Mutating a nanobody against HypA

The target was the hydrogenase maturation factor HypA from Chloroflexota.

Target sequence: MHELAIAQGIAEAVDAQAQNHQATHVRDIHLQIGEAQGVVNDSLTFCFEMVASLYPLLEGSRLSIEFIPYRARCQHCASEFTVINFIRQCPACQGWETEIISGTEMQIVDIEIDTTMQAEE

Starting nanobody (VHH), numbered sequentially along the chain: QWQLVESGGGLVQAGGSLRLSCTASGFIVRLYEMGWYRQTAGNEREWVAAITRGGSTTYADSVKGRFTISRDNAKNTVYLQMNSLKPEDTAVYYCAARVPPGPGIPFGIRYWGQGTPVTVSS

Predicted complex (target, then binder):
Amino acid sequence: MHELAIAQGIAEAVDAQAQNHQATHVRDIHLQIGEAQGVVNDSLTFCFEMVASLYPLLEGSRLSIEFIPYRARCQHCASEFTVINFIRQCPACQGWETEIISGTEMQIVDIEIDTTMQAEE
Amino acid sequence: QWQLVESGGGLVQAGGSLRLSCTASGFIVRLYEMGWYRQTAGNEREWVAAITRGGSTTYADSVKGRFTISRDNAKNTVYLQMNSLKPEDTAVYYCAARVPPGPGIPFGIRYWGQGTPVTVSS
């Protein structure tokens, strides 16, 4: 369900951009997704294949995902650490006042448009 | 409509030279980063060379010193001069243009041409 909603949003945004640039086919879609988002790669990829089949420009598109580590900084001792199991506790001082420095990303970085269509239009 | 059309590929003996052309329509090549890529069967496309808006050029290590990317703004065309060709250079060569994010463009777009095959025989 979460991954399906994300896949639908990606497809809508990419289709709109591809149409605005008069693309004939979208080959690849490059995403950045932060690990704090809790997205399961295989679930998102599966959902995207289903959703993309409903858009002529997106059918067969490849989804390429860069996962960004969930990292935080302690506000008491300034330690930077990777958040494990969504537990944002400083491993150095055991404090809970921590600031997220990465891992909340959810964005399309770019798309690759294939202009090698065989049929002349 | 934005299009990229590659030409100039063919069969050439090892040690020979070819010049590939990529002619753009619908946009001005000087305004974008332009590049050449190549692909062999069963592999991903490999970056070969790039030229920035400002004219700076970069090359993959495997082609540095042998290949030269250039552009002719009057013809709206980007070239790849390939010298000292080796059988390992055999591939389909693709031209690409990258449109960066900006007003009305929420994320980057890379446009690919249709490709032009190059075969280097020994």
């Amino acid at each position: 369900m979460h991954e399906l909603a994300i896949a639908q949003g990606i497809a809508e945004a990419v289709d709109a951009q591809a149409q605005n640039h008069q693309a004939t086919h979208v080959r690849d879609i490059h995403l950045q997704i932060g690990e704090a988002q809790g997205v399961v790669n295989d679930s998102l990829t599966f959902c995207f294949e289903m959703v993309a089949s409903l858009y002529p420009l997106l059918e067969g598109s490849r989804l390429s995902i860069e996962f960004i580590p969930y990292r935080a900084r302690c506000q008491h001792c300034a330690s930077e650490f990777t958040v494990i199991n969504f537990i944002r506790q400083c491993p150095a001082c055991q404090g809970w006042e921590t600031e997220i420095i990465s891992g909340t990303e959810m964005q399309i970085v770019d798309i690759e448009i294939d202009t090698t269509m065989q049929a002349e239009e | 409509q934005w299009q990229l059309v590659e030409s100039g590929g063919g069969l050439v003996q090892a040690g020979g030279s070819l010049r590939l052309s990529c002619t753009a329509s619908g946009f001005i090549v000087r305004l974008y980063e332009m590049g050449w890529y190549r692909q062999t069967a069963g592999n991903e496309r490999e970056w070969v060379a790039a030229i920035t808006r400002g004219g700076s050029t970069t090359y993959a290590d495997s082609v540095k010193g042998r290949f030269t990317i250039s552009r002719d703004n009057a013809k709206n065309t980007v070239y790849l001069q390939m010298n000292s060709l080796k059988p390992e250079d055999t591939a389909v060569y693709y031209c690409a243009a990258r449109v960066p994010p900006g007003p009305g463009i929420p994320f980057g777009i890379r446009y690919w041409g249709q490709g032009t095959p190059v075969t280097v025989s020994s």

All structures and binding outcomes here are predictions, with no experiment behind them.

Mutant 1. Following R98->G + R110->G, predicted binding was greatly reduced relative to the starting design, which served as the reference. Both arginines sat in the binder's CDR3 loop, where R98 formed a salt bridge with target D110 and R110 with target E112. The R110 backbone also hydrogen-bonded to the backbone of target I111 and I113. The mutant could not be placed reliably on the target. Glycine removed both side chains and probably loosened the paired backbone, but the separate effects were unresolved.

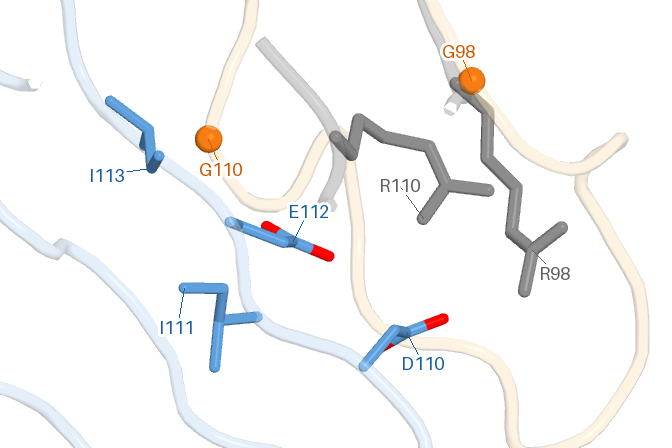
R98->G + R110->G laid onto the reference pose, with old side chains in gray, new residues in orange, and target D110, I111, E112 and I113 in blue. Here and below, any dashes link polar atoms that lie close in one sampled model; a bond that most other predictions lack is treated as absent in the text.

Mutant 2. I105->L + F107->L was likely, relative to the reference, very detrimental to binding. In CDR3, I105 had rested against target H21, while F107 lay between the target's helix (A13, V14, Q17) and strand (I108, I111). No dependable binding mode emerged. Leucine kept both positions hydrophobic, so shape may have mattered, perhaps through loss of the broad aromatic ring.

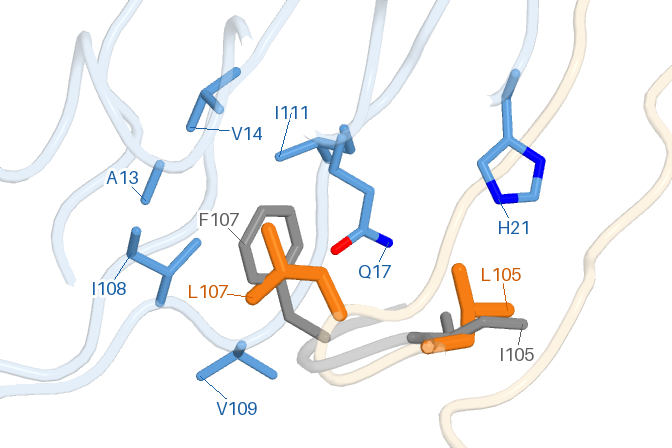
I105->L + F107->L beside target A13, V14, Q17, H21, I108 and I111.

Mutant 3. Honestly, the F107->R + R110->Q mutant looked like a step backward in the prediction. It put a charge where the binder's ring had met largely nonpolar residues, and removed the charge that had paired with target E112. Either could explain why its placement became uncertain. The contacts did not explain why the setback was smaller than with the conservative mutations of mutant 2.

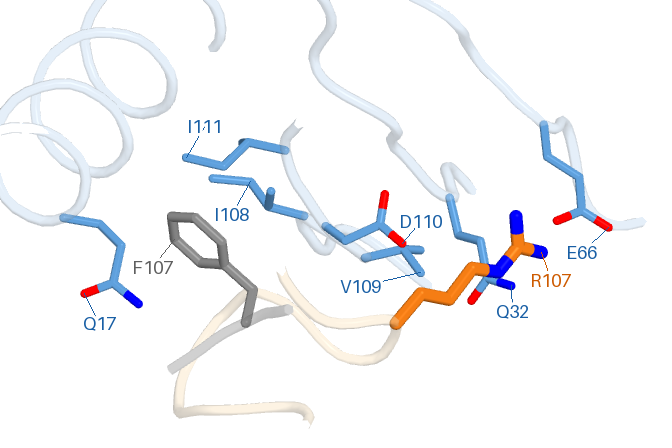
F107->R laid onto the reference pose, with target residues including Q17, I108, D110 and I111.

Mutant 4. Comment attached to P106->Q + G108->H: seemed to hurt predicted binding badly. In CDR3, P106 had leaned on target Q17, and G108 had made backbone hydrogen bonds with target V109 and I111, pairing with that strand as in a beta sheet. No convincing complex was obtained. Histidine may have crowded this close approach, and losing proline may have relaxed the loop.

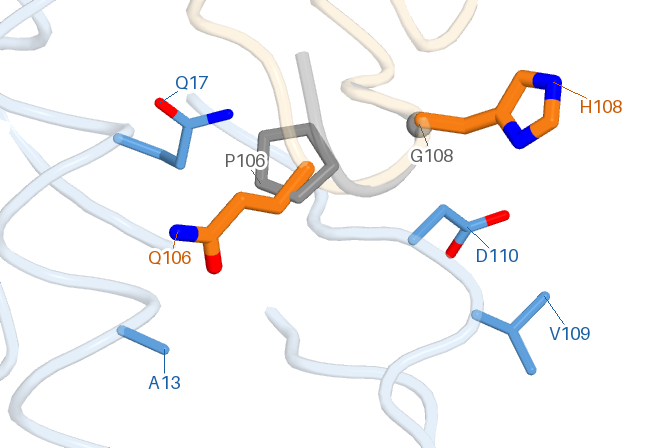
P106->Q + G108->H near target A13, Q17, V109 and D110.

Mutant 5. Following F107->I + R110->I, computed binding fell sharply, and the binder had no well-defined position. Isoleucine generally suits strands, but it could offer neither the flat ring that had lain against target V14 and I108 nor the salt bridge to target E112. Hydrophobicity and strand preference were apparently not enough.

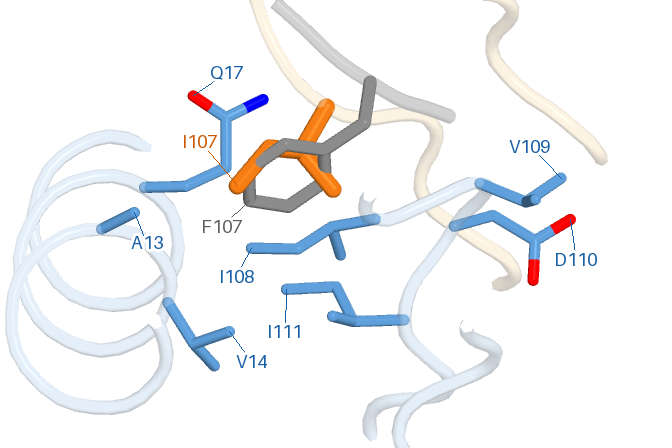
F107->I among target A13, V14, Q17, I108 and I111.

Mutant 6. I109->T + R110->H was expected to be highly detrimental relative to the reference. Binder I109, in CDR3, had spanned Q17 and H21 on the target helix and I111 and I113 on the strand. Threonine was smaller and more polar, while histidine, shorter than arginine and mostly neutral, was a less likely partner for target E112. The modelled complex was too uncertain to show which mattered more.

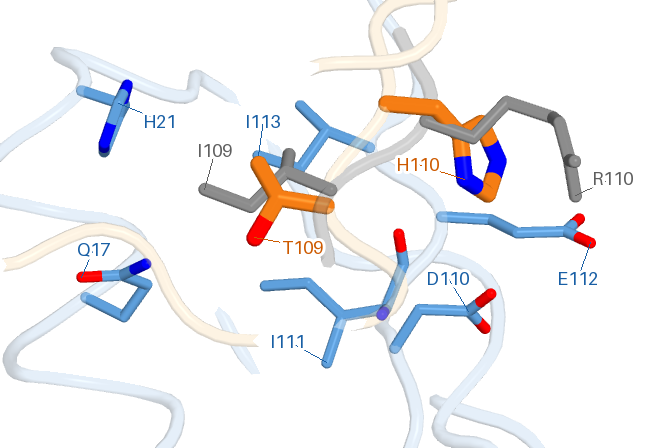
I109->T + R110->H laid onto the reference pose, beside target Q17, H21, I111, E112 and I113.

Mutant 7. The I28->L + I105->L mutant looked like an improvement in predicted binding. Binder position 28, in CDR1, had no persistent target contact before or after. Where I105 had packed against target H21, L105 only grazed Q17 and H21, but binder F107 gained packing with target V109. The loop may have settled differently, although neither mutation could be credited alone. Both were carried forward in the new reference.

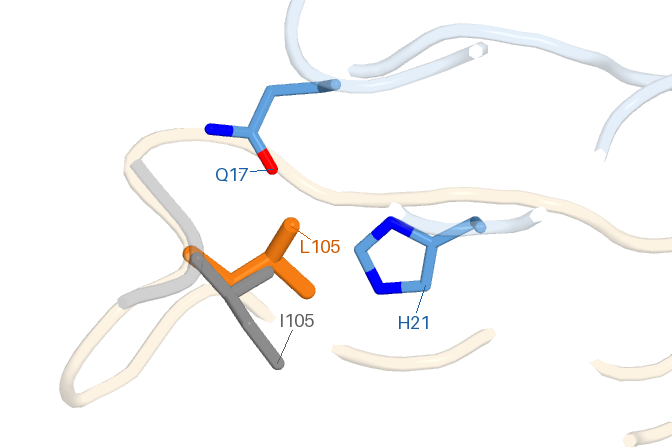
I105->L beside target Q17 and H21.

Mutant 8. Comment attached to G104->P + F107->L: seemed to damage modelled binding severely. G104, in CDR3, had only brushed target Q17, whereas F107 had been nestled between the target's helix and strand. No reliable arrangement was found. Proline may have distorted the loop, but F107->L had also appeared in mutant 2, whose other mutation was now part of the reference. That pointed toward loss of the ring.

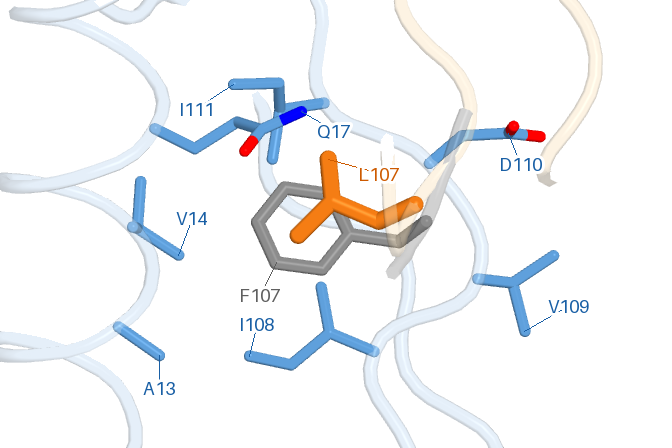
F107->L among target A13, V14, Q17, I108, V109 and I111.

Mutant 9. Following L105->Q + G108->S, predicted binding was essentially unaltered. Binder Q105 replaced leucine's light touch with packing against target Q17 and a hydrogen bond to H21. S108 kept the backbone pairing with target V109 and I111 and added a side-chain hydrogen bond to the V109 backbone. The binder's G104 backbone also bonded to target Q17. However, binder R98 lost its salt bridge to target D110, and P106 lost its packing with target Q17. Gains and losses plausibly cancelled, and the reference was kept.

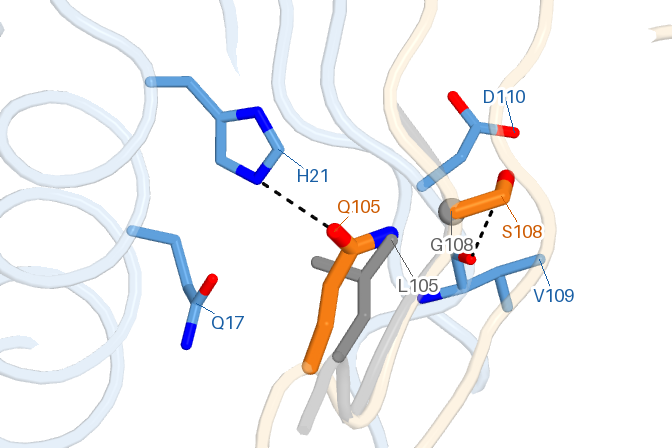
L105->Q + G108->S with target Q17, H21, V109 and D110.

Mutant 10. R30->S + T58->D was likely neutral for binding, relative to the reference. Neither position, in CDR1 and CDR2 respectively, engaged the target consistently in either form, which may explain why the shift in charge mattered little. Binder L105 picked up packing with target Q17 without evident benefit. The mutations were not retained.

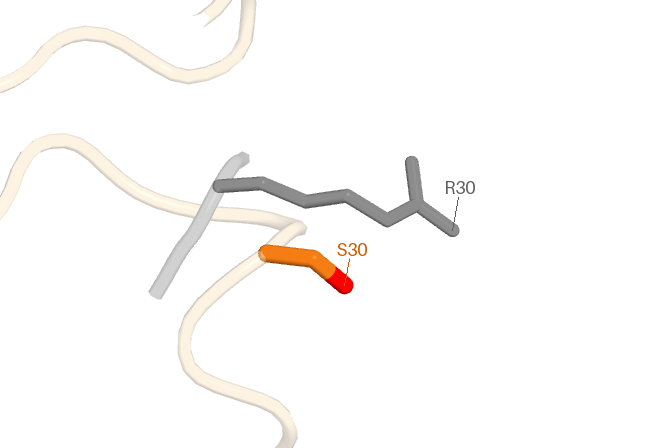
R30->S, with no target residue near enough to draw.

Mutant 11. Honestly, the G102->L + G108->N mutant looked like a long step backward in the prediction. G102, in CDR3, had made no lasting target contact, while G108 had paired with the target strand. The mutant lacked a trustworthy bound structure. Since serine had been accommodated at 108, asparagine may have exceeded the available room, or the loop may have needed glycine's flexibility at 102.

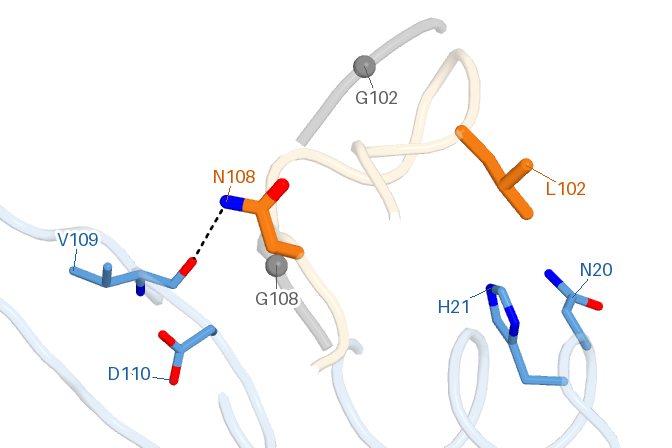
G102->L + G108->N with target N20, H21, V109 and D110.

Mutant 12. Comment attached to P106->G + G108->K: seemed to hurt computed binding greatly. The binder lost the proline that had touched target Q17 and acquired a long side chain where its backbone had met target V109 and I111. Its position on the target was unresolved. As in mutant 4, a floppier loop and crowding at 108 were both plausible causes.

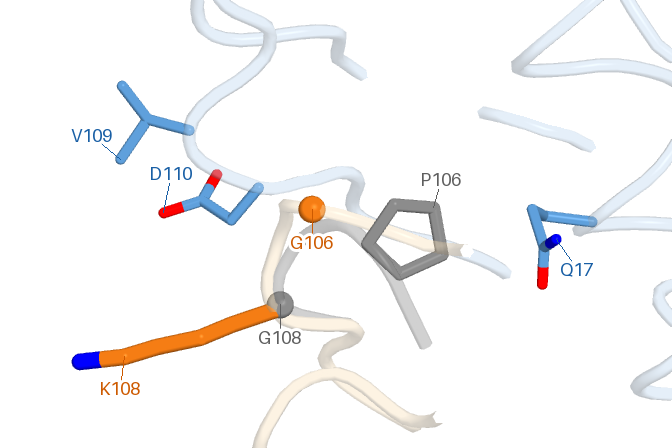
P106->G + G108->K near target Q17, V109 and D110.

Mutant 13. Following R30->G + R98->Y, predicted binding was enhanced. Binder Y98 packed against target D110 in place of the arginine's salt bridge, suggesting that this charge pair was dispensable. Position 30 still had no regular contact with the target. Elsewhere, binder L105 gained packing with target H21, and F107 lost it with target V109. Tyrosine was the more direct explanation, but was not tested alone. This mutant became the reference.

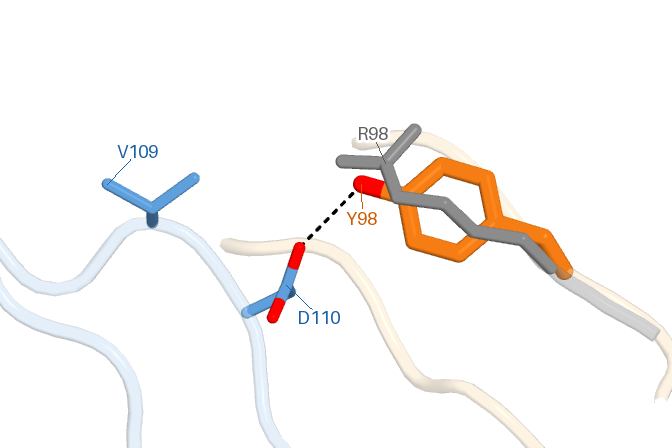
R98->Y beside target V109 and D110.

Mutant 14. L31->N + T52->Y was predicted to be beneficial relative to the reference. Neither position 31 in CDR1 nor position 52 in CDR2 touched the target steadily, before or after, so the contacts did not explain the gain. Both mutations were carried into the reference.

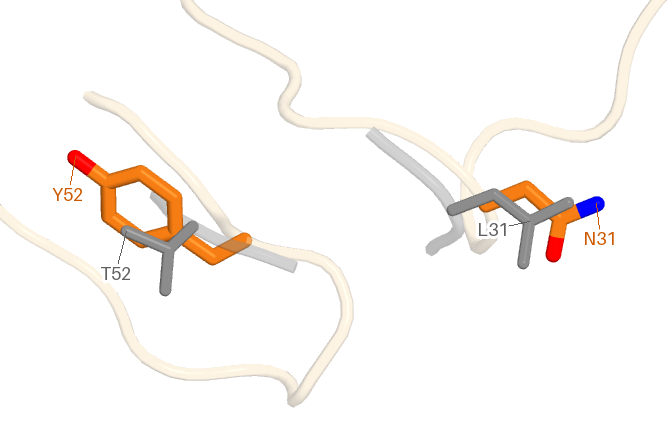
L31->N + T52->Y, with no target residue close enough to show.

Mutant 15. The G108->D + Y111->E mutant looked like a major step backward in modelled binding. Binder Y111, in CDR3, had hydrogen-bonded to target H21 and packed against H21, I113 and T115. No credible complex remained. Glutamate removed that ring, aspartate may have crowded position 108, and both brought negative charge toward a target strand already bearing D110 and E112. The reference was unchanged.

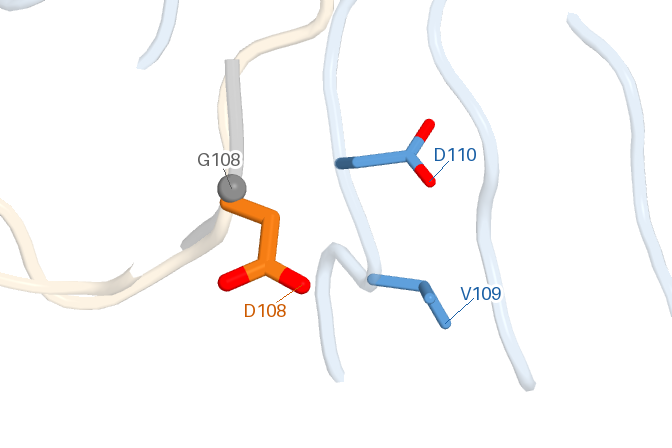
G108->D beside target V109 and D110.

The best design was mutant 14, carrying I28->L + R30->G + L31->N + T52->Y + R98->Y + I105->L. It was predicted to bind far better than the starting design, with moderate confidence in the modelled interface.

Final sequence: QWQLVESGGGLVQAGGSLRLSCTASGFLVGNYEMGWYRQTAGNEREWVAAIYRGGSTTYADSVKGRFTISRDNAKNTVYLQMNSLKPEDTAVYYCAAYVPPGPGLPFGIRYWGQGTPVTVSS

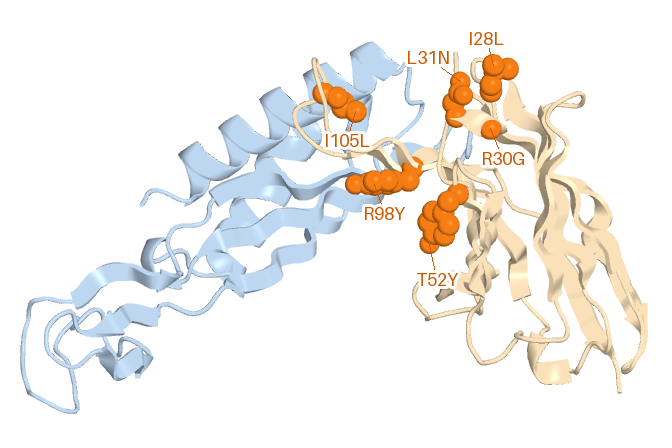
The whole final complex, with the target in pale blue, the binder in pale orange, and side chains that differ from the start as orange spheres.

Overall, the predictions favored a binder whose backbone paired with the target strand at V109, I111 and I113, through binder G108, R110 and framework W112. Around that pairing they favored phenylalanine at 107 and hydrophobic isoleucine at 109, both bridging the target's helix and strand, with P106 against target Q17 and Y111 bonded to target H21. Binder R110 and W112 lay against target E112, although the final model lacked the R110 salt bridge. Binder Y98 covered target D110, and framework E44 formed a salt bridge with target R62. Position 105 accepted leucine or glutamine.

The predictions disfavored mutants that replaced F107, P106 or R110, put anything larger than serine at 108, made 109 polar, or brought acidic side chains toward the target's acidic strand. Because mutations came in pairs, each single-position preference remained an inference.